Nanobody mutations against a bacterial GNAT acetyltransferase

A phenylalanine on one of the target's helices marked the site, offering a large aromatic surface to the long CDR3 loop of a 126-residue nanobody. The target was a bacterial acetyltransferase (GNAT) domain-containing protein. All structures and binding outcomes here came from computation, and none was measured in an assay.

Target sequence: MLFRRNRVEYSDGVIDLIPIHIGVLNRELALGHEQIWKITIHDQKQEIGQISYRDGEGRNVYYFGHIGYHIDPLYRGKHYAYRACRLLAREIRLSGKSSVVITCDPDNEASRKTCIKLGCFFERIADVPEDIYSRFEISHTKCRYIWHVESTDER

Starting nanobody: QVQLVESGGGLVQAGGSLRLSCAASGRTFSDYLMGWFRQAQGKEREFVATIIPGSGTTYYTNSVKGRFTISRDDATNTVYLQMNSLKPEDTAIYYCAAGLLLFLIKPGSRARYQYWGQGTQVTVSS

Folding the sequences together gives this model.
């Protein structure tokens, strides 16, 4: 009997993704249905960050992307964002997508390196409309990376 | 039902101190960004302080740095704002807020927070 899909944890033996929320979090953002996991060091309680996957395809998703993450400053530089993204590949495919968008500020070297390590296609640097960057207090431009989530997560 | 309830406001002389508390109920907020905002009469609500889950990294608006300290006690599902060296300019209604990490939005943006308290009045007299 396997009807408990909403409690799926992921692990690569280095980090764990533990589900903490599912649903629409902010109607103003209009990012669709959002799933959020906390990130911990494997078998530890200490939260080191969070990662989200949102399934929307609306105007704001173009600039915010399908994947968002934060790694606490004390734990940066150890490829945890890369690992967390890879662990989501299965979840993304289960949602019916073969590719998703990851965005970052053009000067965010760490996030750009994560996207490159994931093998993302760099699409463009997009200008963010004033109503979006003023309302949500985000960068005036965003790099858009396309991540093709193939069968590599199944291994 | 999720609720955030502020307490500890009141009248205090300039130079004094107050400690605000925000009791959360209806869910555990240990995985949430917790913050304080304030609104002076006739002004827009402004960011004061926030504390992220996990490491407990804090962010403050410039005008309160060194005077205010945000802290959290996850065992009691409570957030605090210790306010020292209070000035008349600190007079406002103070609001507690909670949100999950929406990575690209600044911690000081109201749009990052999904739950809000009803506020507690702080009045600082000369």
């Amino acid at each position: 009997m396997l009807f408990r899909r909403n409690r799926v944890e992921y692990s690569d033996g280095v980090i764990d993704l533990i589900p903490i929320h599912i649903g629409v979090l902010n109607r103003e953002l209009a990012l669709g249905h959002e799933q959020i996991w906390k990130i911990t060091i494997h078998d530890q309680k200490q939260e080191i960050g969070q990662i989200s996957y949102r399934d929307g395809e609306g105007r704001n998703v173009y600039y915010f992307g399908h994947i968002g993450y934060h790694i606490d400053p004390l734990y940066r530089g150890k490829h945890y964002a890369y690992r967390a993204c890879r662990l989501l590949a299965r979840e993304i495919r289960l949602s019916g997508k073969s590719s998703v968008v990851i965005t970052c500020d053009p000067d965010n070297e760490a996030s750009r390196k994560t996207c490159i390590k994931l093998g993302c296609f760099f699409e463009r640097i997009a200008d963010v409309p004033e109503d979006i960057y003023s309302r949500f207090e985000i960068s005036h431009t965003k790099c858009r990376y396309i991540w093709h989530v193939e069968s590599t997560d199944e291994r | 039902q999720v609720q955030l309830v502020e307490s500890g406001g009141g009248l205090v002389q300039a130079g004094g101190s107050l400690r605000l508390s925000c009791a959360a109920s209806g869910r555990t907020f240990s995985d949430y960004l917790m913050g304080w905002f304030r609104q002076a009469q006739g002004k827009e609500r402004e960011f004061v302080a926030t504390i992220i889950p996990g490491s407990g990294t804090t962010y403050y608006t410039n005008s309160v740095k060194g005077r205010f300290t945000i802290s959290r006690d996850d065992a009691t599902n409570t957030v605090y704002l210790q306010m020292n060296s209070l000035k008349p300019e600190d007079t406002a209604i103070y609001y507690c807020a909670a949100g999950l990490l929406l990575f690209l939005i600044k911690p000081g943006s109201r749009a990052r927070y999904q739950y809000w308290g009803q506020g507690t009045q702080v009045t600082v007299s000369s």

Residues are numbered sequentially along each chain, not by an antibody scheme. That phenylalanine was the target's Phe64, and the binder's Leu104 and Ile105 lay against it. From CDR1, the binder's Asp31 reached the target's Lys38, while CDR2 sat by the target's Glu47 and Asp72. Every mutation was in the binder, and each mutant was built on and compared with the template, meaning the best design up to that point.

1. Incorporating D31R and G54D was predicted to reduce affinity sharply. In the template, Asp31 touched the target's Ile20, formed a salt bridge with Lys38 and made a backbone hydrogen bond to Gln50, despite lying near the like charge of Glu47. Gly54, in CDR2, only grazed the target's Gln46, Glu47 and Asp72. The model could not place the mutant reliably. Arginine facing a lysine and aspartate beside acidic residues could both have caused repulsion.

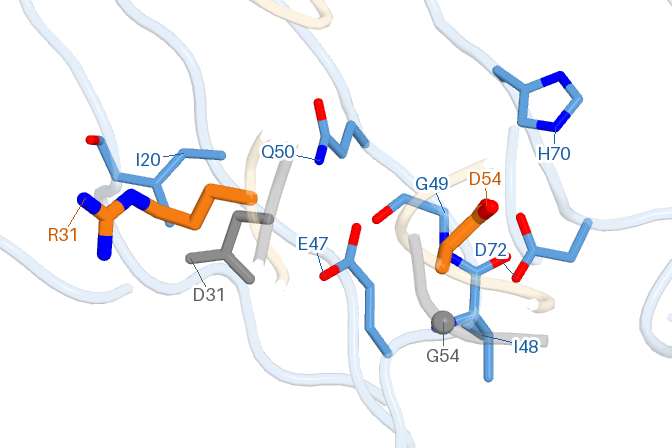
D31R and G54D, laid onto the earlier pose near the target's Ile20, Glu47, Gln50 and Asp72, with old side chains gray, new ones orange and target residues blue. Only one of the repeated predictions is pictured each time, with dashes for its possible hydrogen bonds; the discussion ignores those that don't recur across predictions.

2. Given Y32R and P53A, the mutant was expected to fall far short of the template in binding. Tyr32 in CDR1 had made no lasting contact with the target, while Pro53 in CDR2 had rested against the target's Glu47. No dependable pose emerged. Either residue may have supported its loop's shape, but the contacts did not settle the cause.

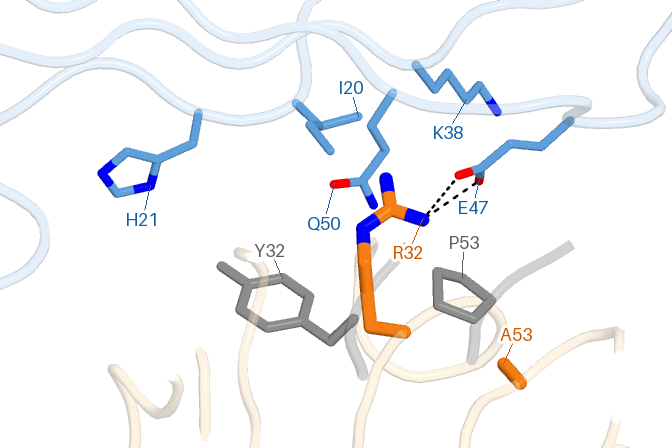
Y32R and P53A with the target's Ile20, Lys38, Glu47 and Gln50.

3. The P53I, S109V mutant's predicted binding underperformed the template. Ile53 lost proline's contact with the target's Glu47. In CDR3, Val109 kept serine's contact with the target's Glu137 and added Phe136, a reasonable neighbor for a nonpolar side chain. However, the pose shifted, and the binder's Asp31 left Ile20 and the Lys38 salt bridge, trading acidic Glu47 for acidic Asp72 as a neighbor. That rearrangement probably outweighed the local gain.

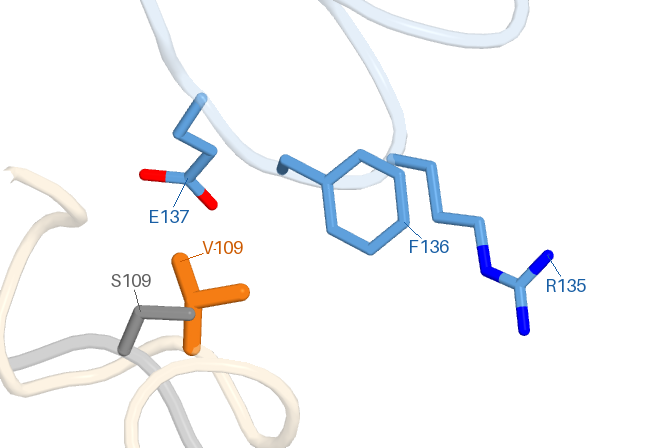
S109V with the target's Arg135, Phe136 and Glu137.

4. S109K and Q114Y, compared with the template, produced much looser predicted binding. Lys109 added a salt bridge with the target's Glu137, and Tyr114, also in CDR3, kept glutamine's contact with the target's Leu25 while reaching Asn26. Elsewhere, the binder's Asp31 nestled against Lys38 and its Ser55 lost a backbone hydrogen bond to Asp72. These mostly favorable-looking changes did not explain so large a drop.

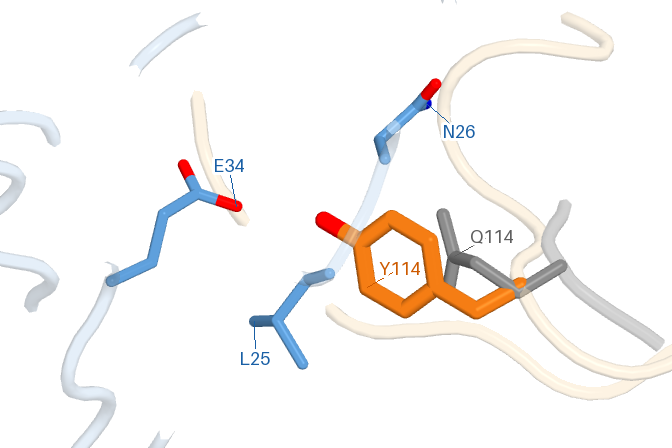
Q114Y with the target's Leu25, Asn26 and Glu34.

5. The takeaway for P53K and F103M was that predicted binding deteriorated. Lys53 made no stable contact, although its charge might have suited the target's Glu47. In CDR3, Phe103 had lain along the target's Gly68, Tyr69 and His70, whereas Met103 met Leu25 in a shifted pose. The binder's Ser55 also lost its hydrogen bonds to Asp72. As in mutant 3, losing Pro53 coincided with a displaced binder, though a second mutation was again present.

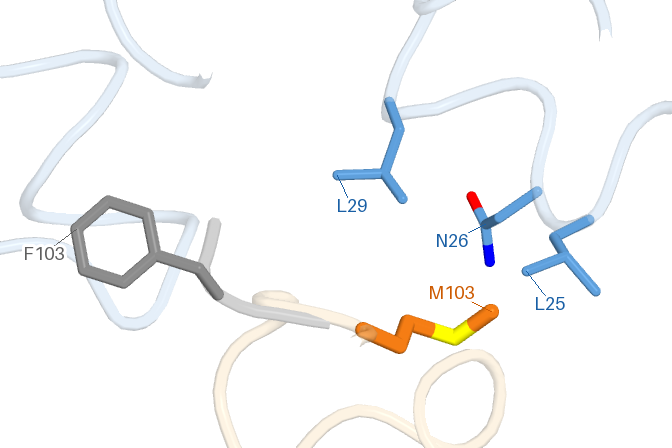
F103M with the target's Leu25, Asn26 and Leu29, the old binder laid onto the new pose.

6. With F103G and L104V in the binder, the complex was predicted to be more stable. Gly103 gave up the ring's packing and merely brushed the target's Gly68 and Tyr69, while the shorter Val104 still reached Phe64. Removing bulk may have eased crowding, or glycine may have let CDR3 adopt a more comfortable backbone shape. Neither mutation could be credited alone. Both were carried into the new template.

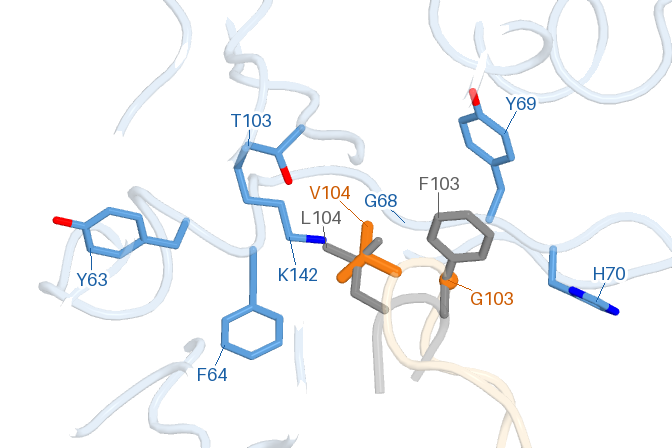
F103G and L104V with the target's Phe64, Gly68, Tyr69 and His70.

7. Incorporating D31S and I105L was predicted to reduce affinity. Ser31 kept the backbone hydrogen bond to the target's Gln50 and turned the charge conflict with Glu47 into a hydrogen bond, but lost Ile20 and the Lys38 salt bridge. Leu105 held the target's Phe64 without isoleucine's contact with Leu29, and the binder's Leu102 newly met Gln50. The missing salt bridge was a plausible cost, though not an isolated one.

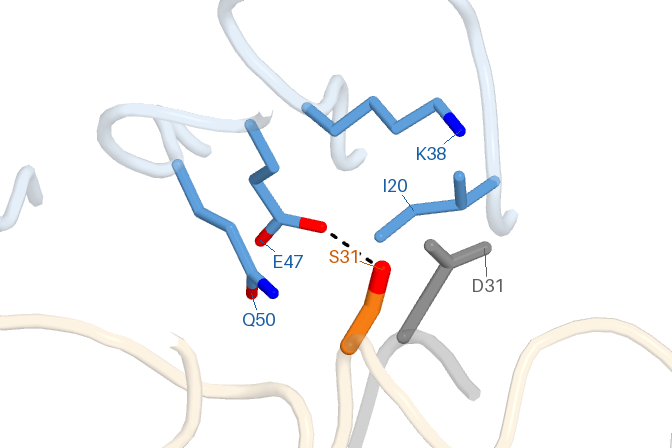
D31S with the target's Ile20, Lys38, Glu47 and Gln50.

8. Given A111D, the mutant was expected to bind far less well than the template. Ala111, in CDR3, had sat against the target's Phe136. Aspartate kept that contact and added a backbone hydrogen bond to Asn26, and the binder's Leu102 gained one to Arg54. But the new carboxylate lay close to the target's Glu28. Charge repulsion, together with a poor match to the aromatic ring, probably overwhelmed the added bonds.

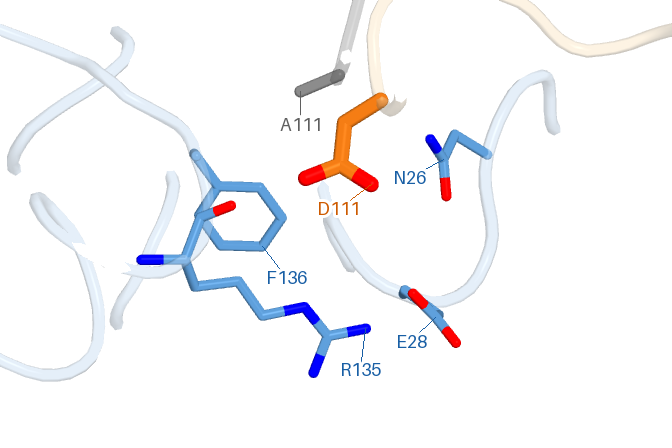
A111D with the target's Asn26, Glu28, Arg135 and Phe136.

9. The G54I mutant's predicted binding badly underperformed the template. Gly54 had only skimmed the target's Gln46 and Glu47, yet with isoleucine there the model found no convincing complex. This lone mutation suggested that the position had little room for a side chain, or that CDR2 needed backbone angles that only glycine adopts easily.

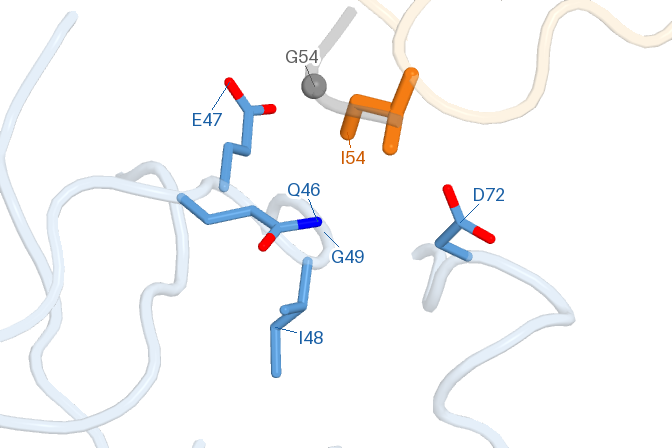
G54I with the target's Gln46, Glu47 and Asp72.

10. D31R and G54H, compared with the template, produced far looser predicted binding. Arginine removed the acid that paired with the target's Lys38, histidine put a ring beside Gln46 and Glu47, and the pose became too uncertain to interpret. Acidic, aliphatic and aromatic replacements for Gly54 had now all accompanied this result, so the arginine's own effect remained unknown.

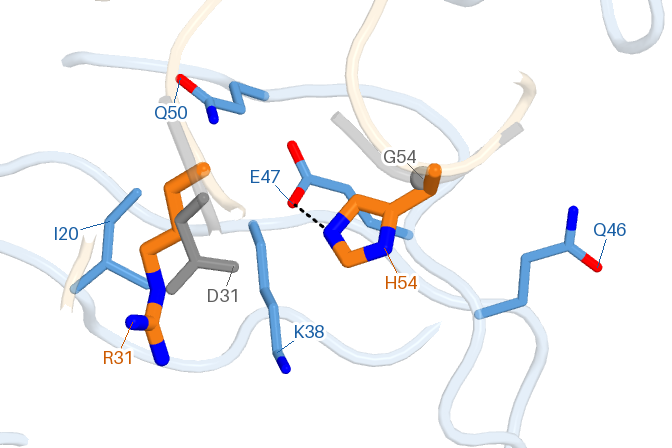
D31R and G54H with the target's Lys38, Gln46, Glu47 and Gln50.

11. For G103A and A111G, the takeaway was a steep fall in predicted binding. Alanine added a methyl group where Gly103 had lightly met the target's Gly68 and Tyr69, and glycine removed the methyl that Ala111 had set against Phe136. The mutant could not be positioned with confidence. Simple crowding at 103 seemed unlikely, since phenylalanine had once fitted there. Lost packing at 111 or an altered CDR3 shape was more plausible.

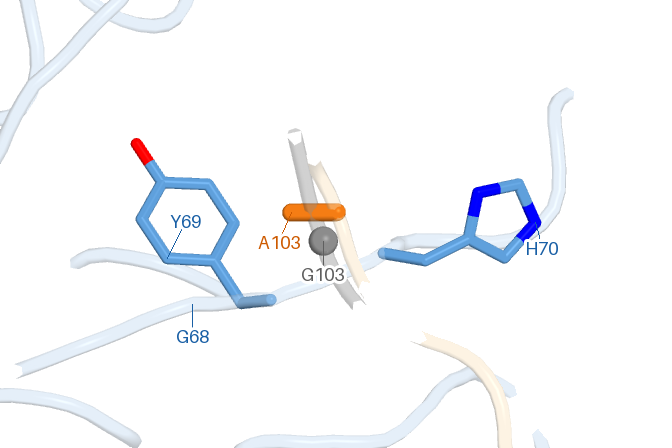
G103A with the target's Gly68, Tyr69 and His70.

12. Once the binder acquired D31N and S55Y, the modelled complex was less stable. Asn31 retained the target's Ile20 and the backbone bond to Gln50, but being neutral it lost both the Lys38 salt bridge and the conflict with Glu47. In CDR2, Tyr55 exchanged serine's hydrogen bond to the target's Asp72 for packing against Asp72 and Tyr75 and a hydrogen bond to Tyr75. Together with mutant 7, this hinted that the charge at 31 was worth keeping.

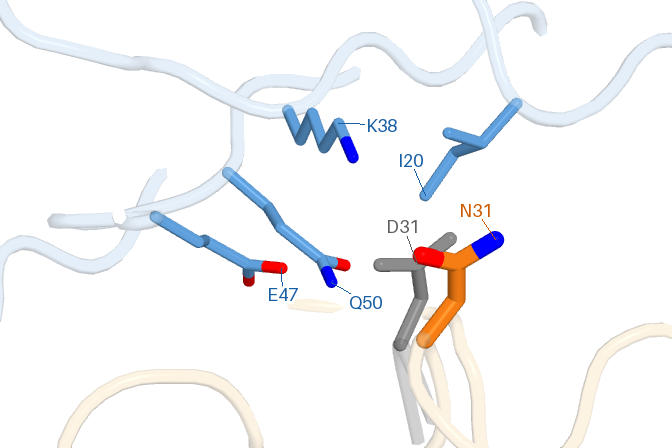
D31N with the target's Ile20, Lys38, Glu47 and Gln50.

13. Incorporating P53D and L102Y was predicted to cut affinity severely. Pro53 had leaned on the target's Glu47, and Leu102 in CDR3 on the target's Leu25 and Leu29. No trustworthy pose remained. Aspartate may have repelled the glutamate or loosened CDR2, and tyrosine may have been too large for a spot that suited leucine.

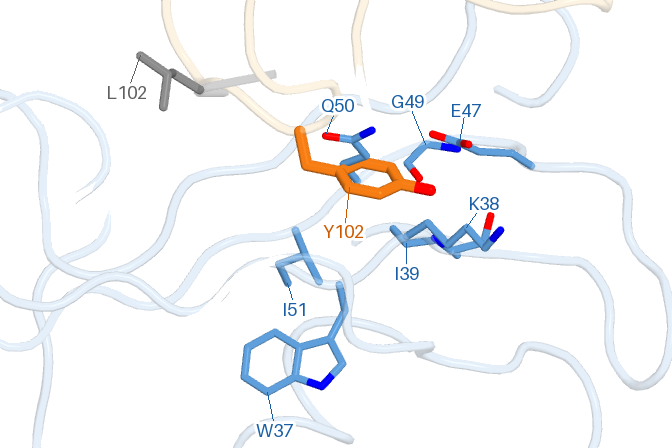
L102Y, laid onto the earlier pose, with the target's Trp37, Lys38, Glu47 and Gln50.

14. Given I105L and A111Y, the mutant was expected to surpass the template in binding. Leu105 again kept the target's Phe64 and let go of Leu29, and the binder's Leu100 lost Leu25. Where alanine had reached only the target's Phe136, Tyr111 spread across Glu28, Arg135 and Phe136, with a backbone hydrogen bond to Asn26. A broad, uncharged ring seemed well suited to this charged and aromatic patch, although the mutations were not separated. Both entered the template.

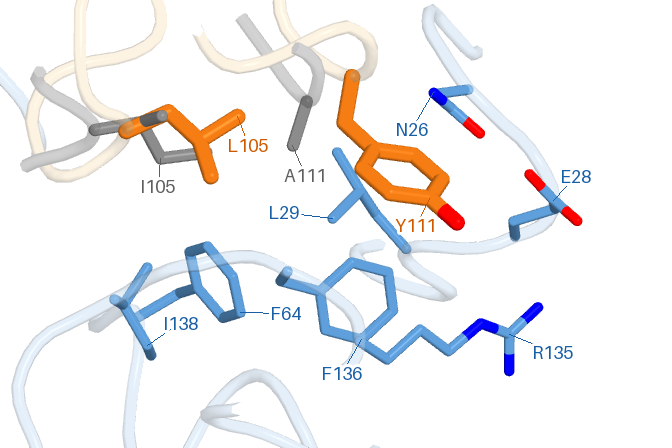
I105L and A111Y with the target's Glu28, Leu29, Phe64, Arg135 and Phe136.

15. The L100Y mutant's predicted binding outperformed the template. Leu100, in CDR3, had touched the target's His21 and Ile36. Tyrosine kept these and extended to Ile20 and Leu25, so the gain probably came from covering more of a largely nonpolar surface. The backbone hydrogen bond from the binder's Tyr111 to the target's Asn26 disappeared, while the binder's Gln114 gained a bond to that residue's backbone. This mutant became the template.

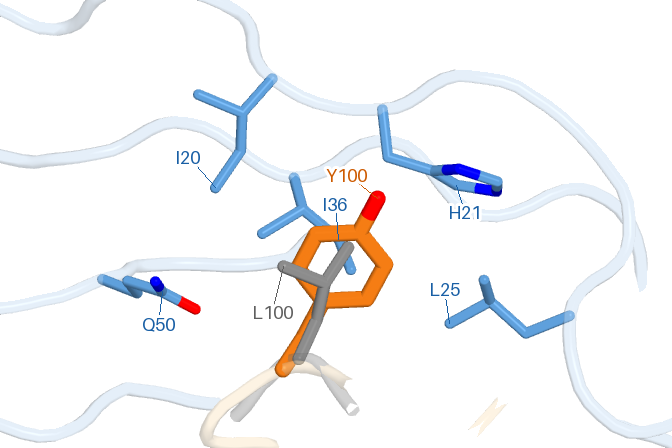
L100Y with the target's Ile20, His21, Leu25 and Ile36.

16. Y111S, compared with the template, produced much looser predicted binding. Tyr111 had covered the target's Glu28, Leu29, Arg135 and Phe136. Serine kept Leu29, hydrogen bonded to Glu28 and made a backbone bond to Asn26, but no longer reached Arg135 or Phe136. The binder's Leu105 picked up Phe136, evidently without making up the loss. This single mutation indicated that the ring's broad packing mattered more than extra hydrogen bonds.

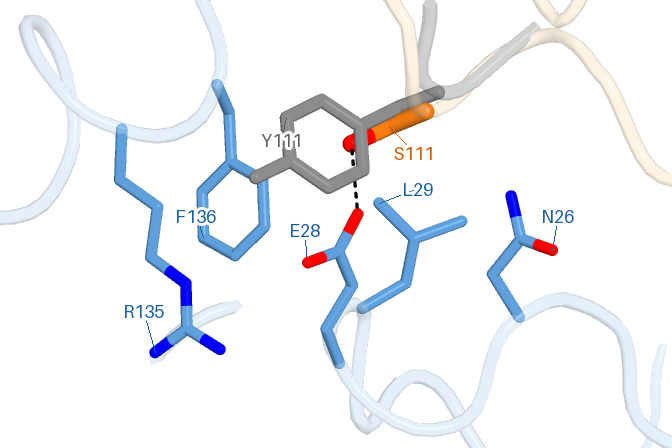
Y111S with the target's Asn26, Glu28, Leu29, Arg135 and Phe136.

17. The takeaway for V104N and G108S was that predicted binding held about steady. Asn104 replaced valine's packing against the target's Phe64 with hydrogen bonds to that residue's backbone and to the target's Thr103 and Lys142. Position 108, also in CDR3, made no persistent contact as either glycine or serine, and the binder's Gln114 lost its bond to Asn26. The polar gains may have roughly balanced the losses. The template was unchanged.

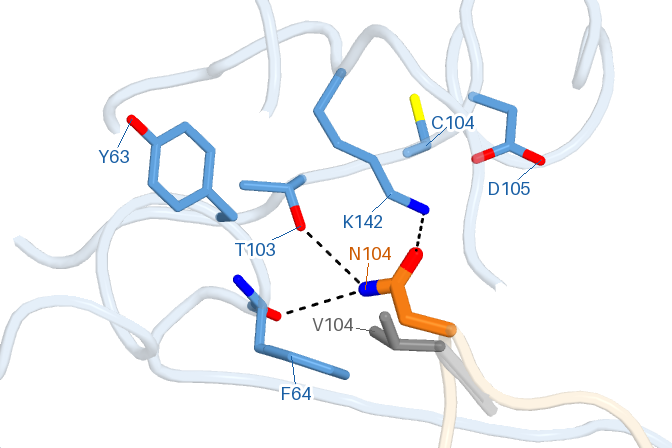
V104N with the target's Phe64, Thr103 and Lys142.

The best design overall was mutant 15, carrying L100Y, F103G, L104V, I105L and A111Y, all in CDR3. It was predicted to bind far better than the starting nanobody, with a confidently modelled interface.

Final nanobody: QVQLVESGGGLVQAGGSLRLSCAASGRTFSDYLMGWFRQAQGKEREFVATIIPGSGTTYYTNSVKGRFTISRDDATNTVYLQMNSLKPEDTAIYYCAAGYLLGVLKPGSRYRYQYWGQGTQVTVSS

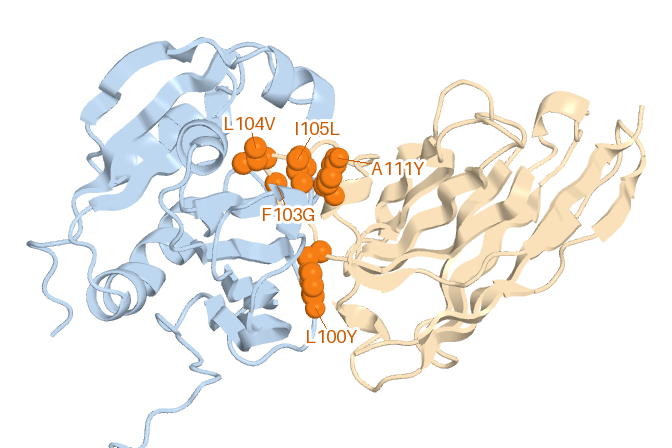
The whole final complex, with the target pale blue, the binder pale orange and side chains that differ from the start shown as orange spheres.

The predictions favored tyrosines at binder positions 100 and 111, the first over the target's Ile20, His21, Leu25 and Ile36, and the second over Glu28, Leu29, Arg135 and Phe136. Between them, the best design had glycine at 103 and aliphatic residues at 104 and 105 against the target's Phe64, although asparagine appeared tolerable at 104. The binder's Leu101 met the target's Gln50 and His70, its Leu102 and Gln114 met Leu25, and its Lys106 lay against Glu137.

Outside CDR3, the predictions favored keeping the binder's Asp31 opposite the target's Lys38, along with Pro53 and Gly54 beside the target's Glu47. The evidence for Asp31 and Pro53 came only from paired mutations. The clearest things to avoid were a bulky side chain at 54, and an acid or a small polar residue at 111. Added hydrogen bonds and salt bridges were no guarantee of better predicted binding, and broad, uncharged packing from CDR3 was the more dependable route.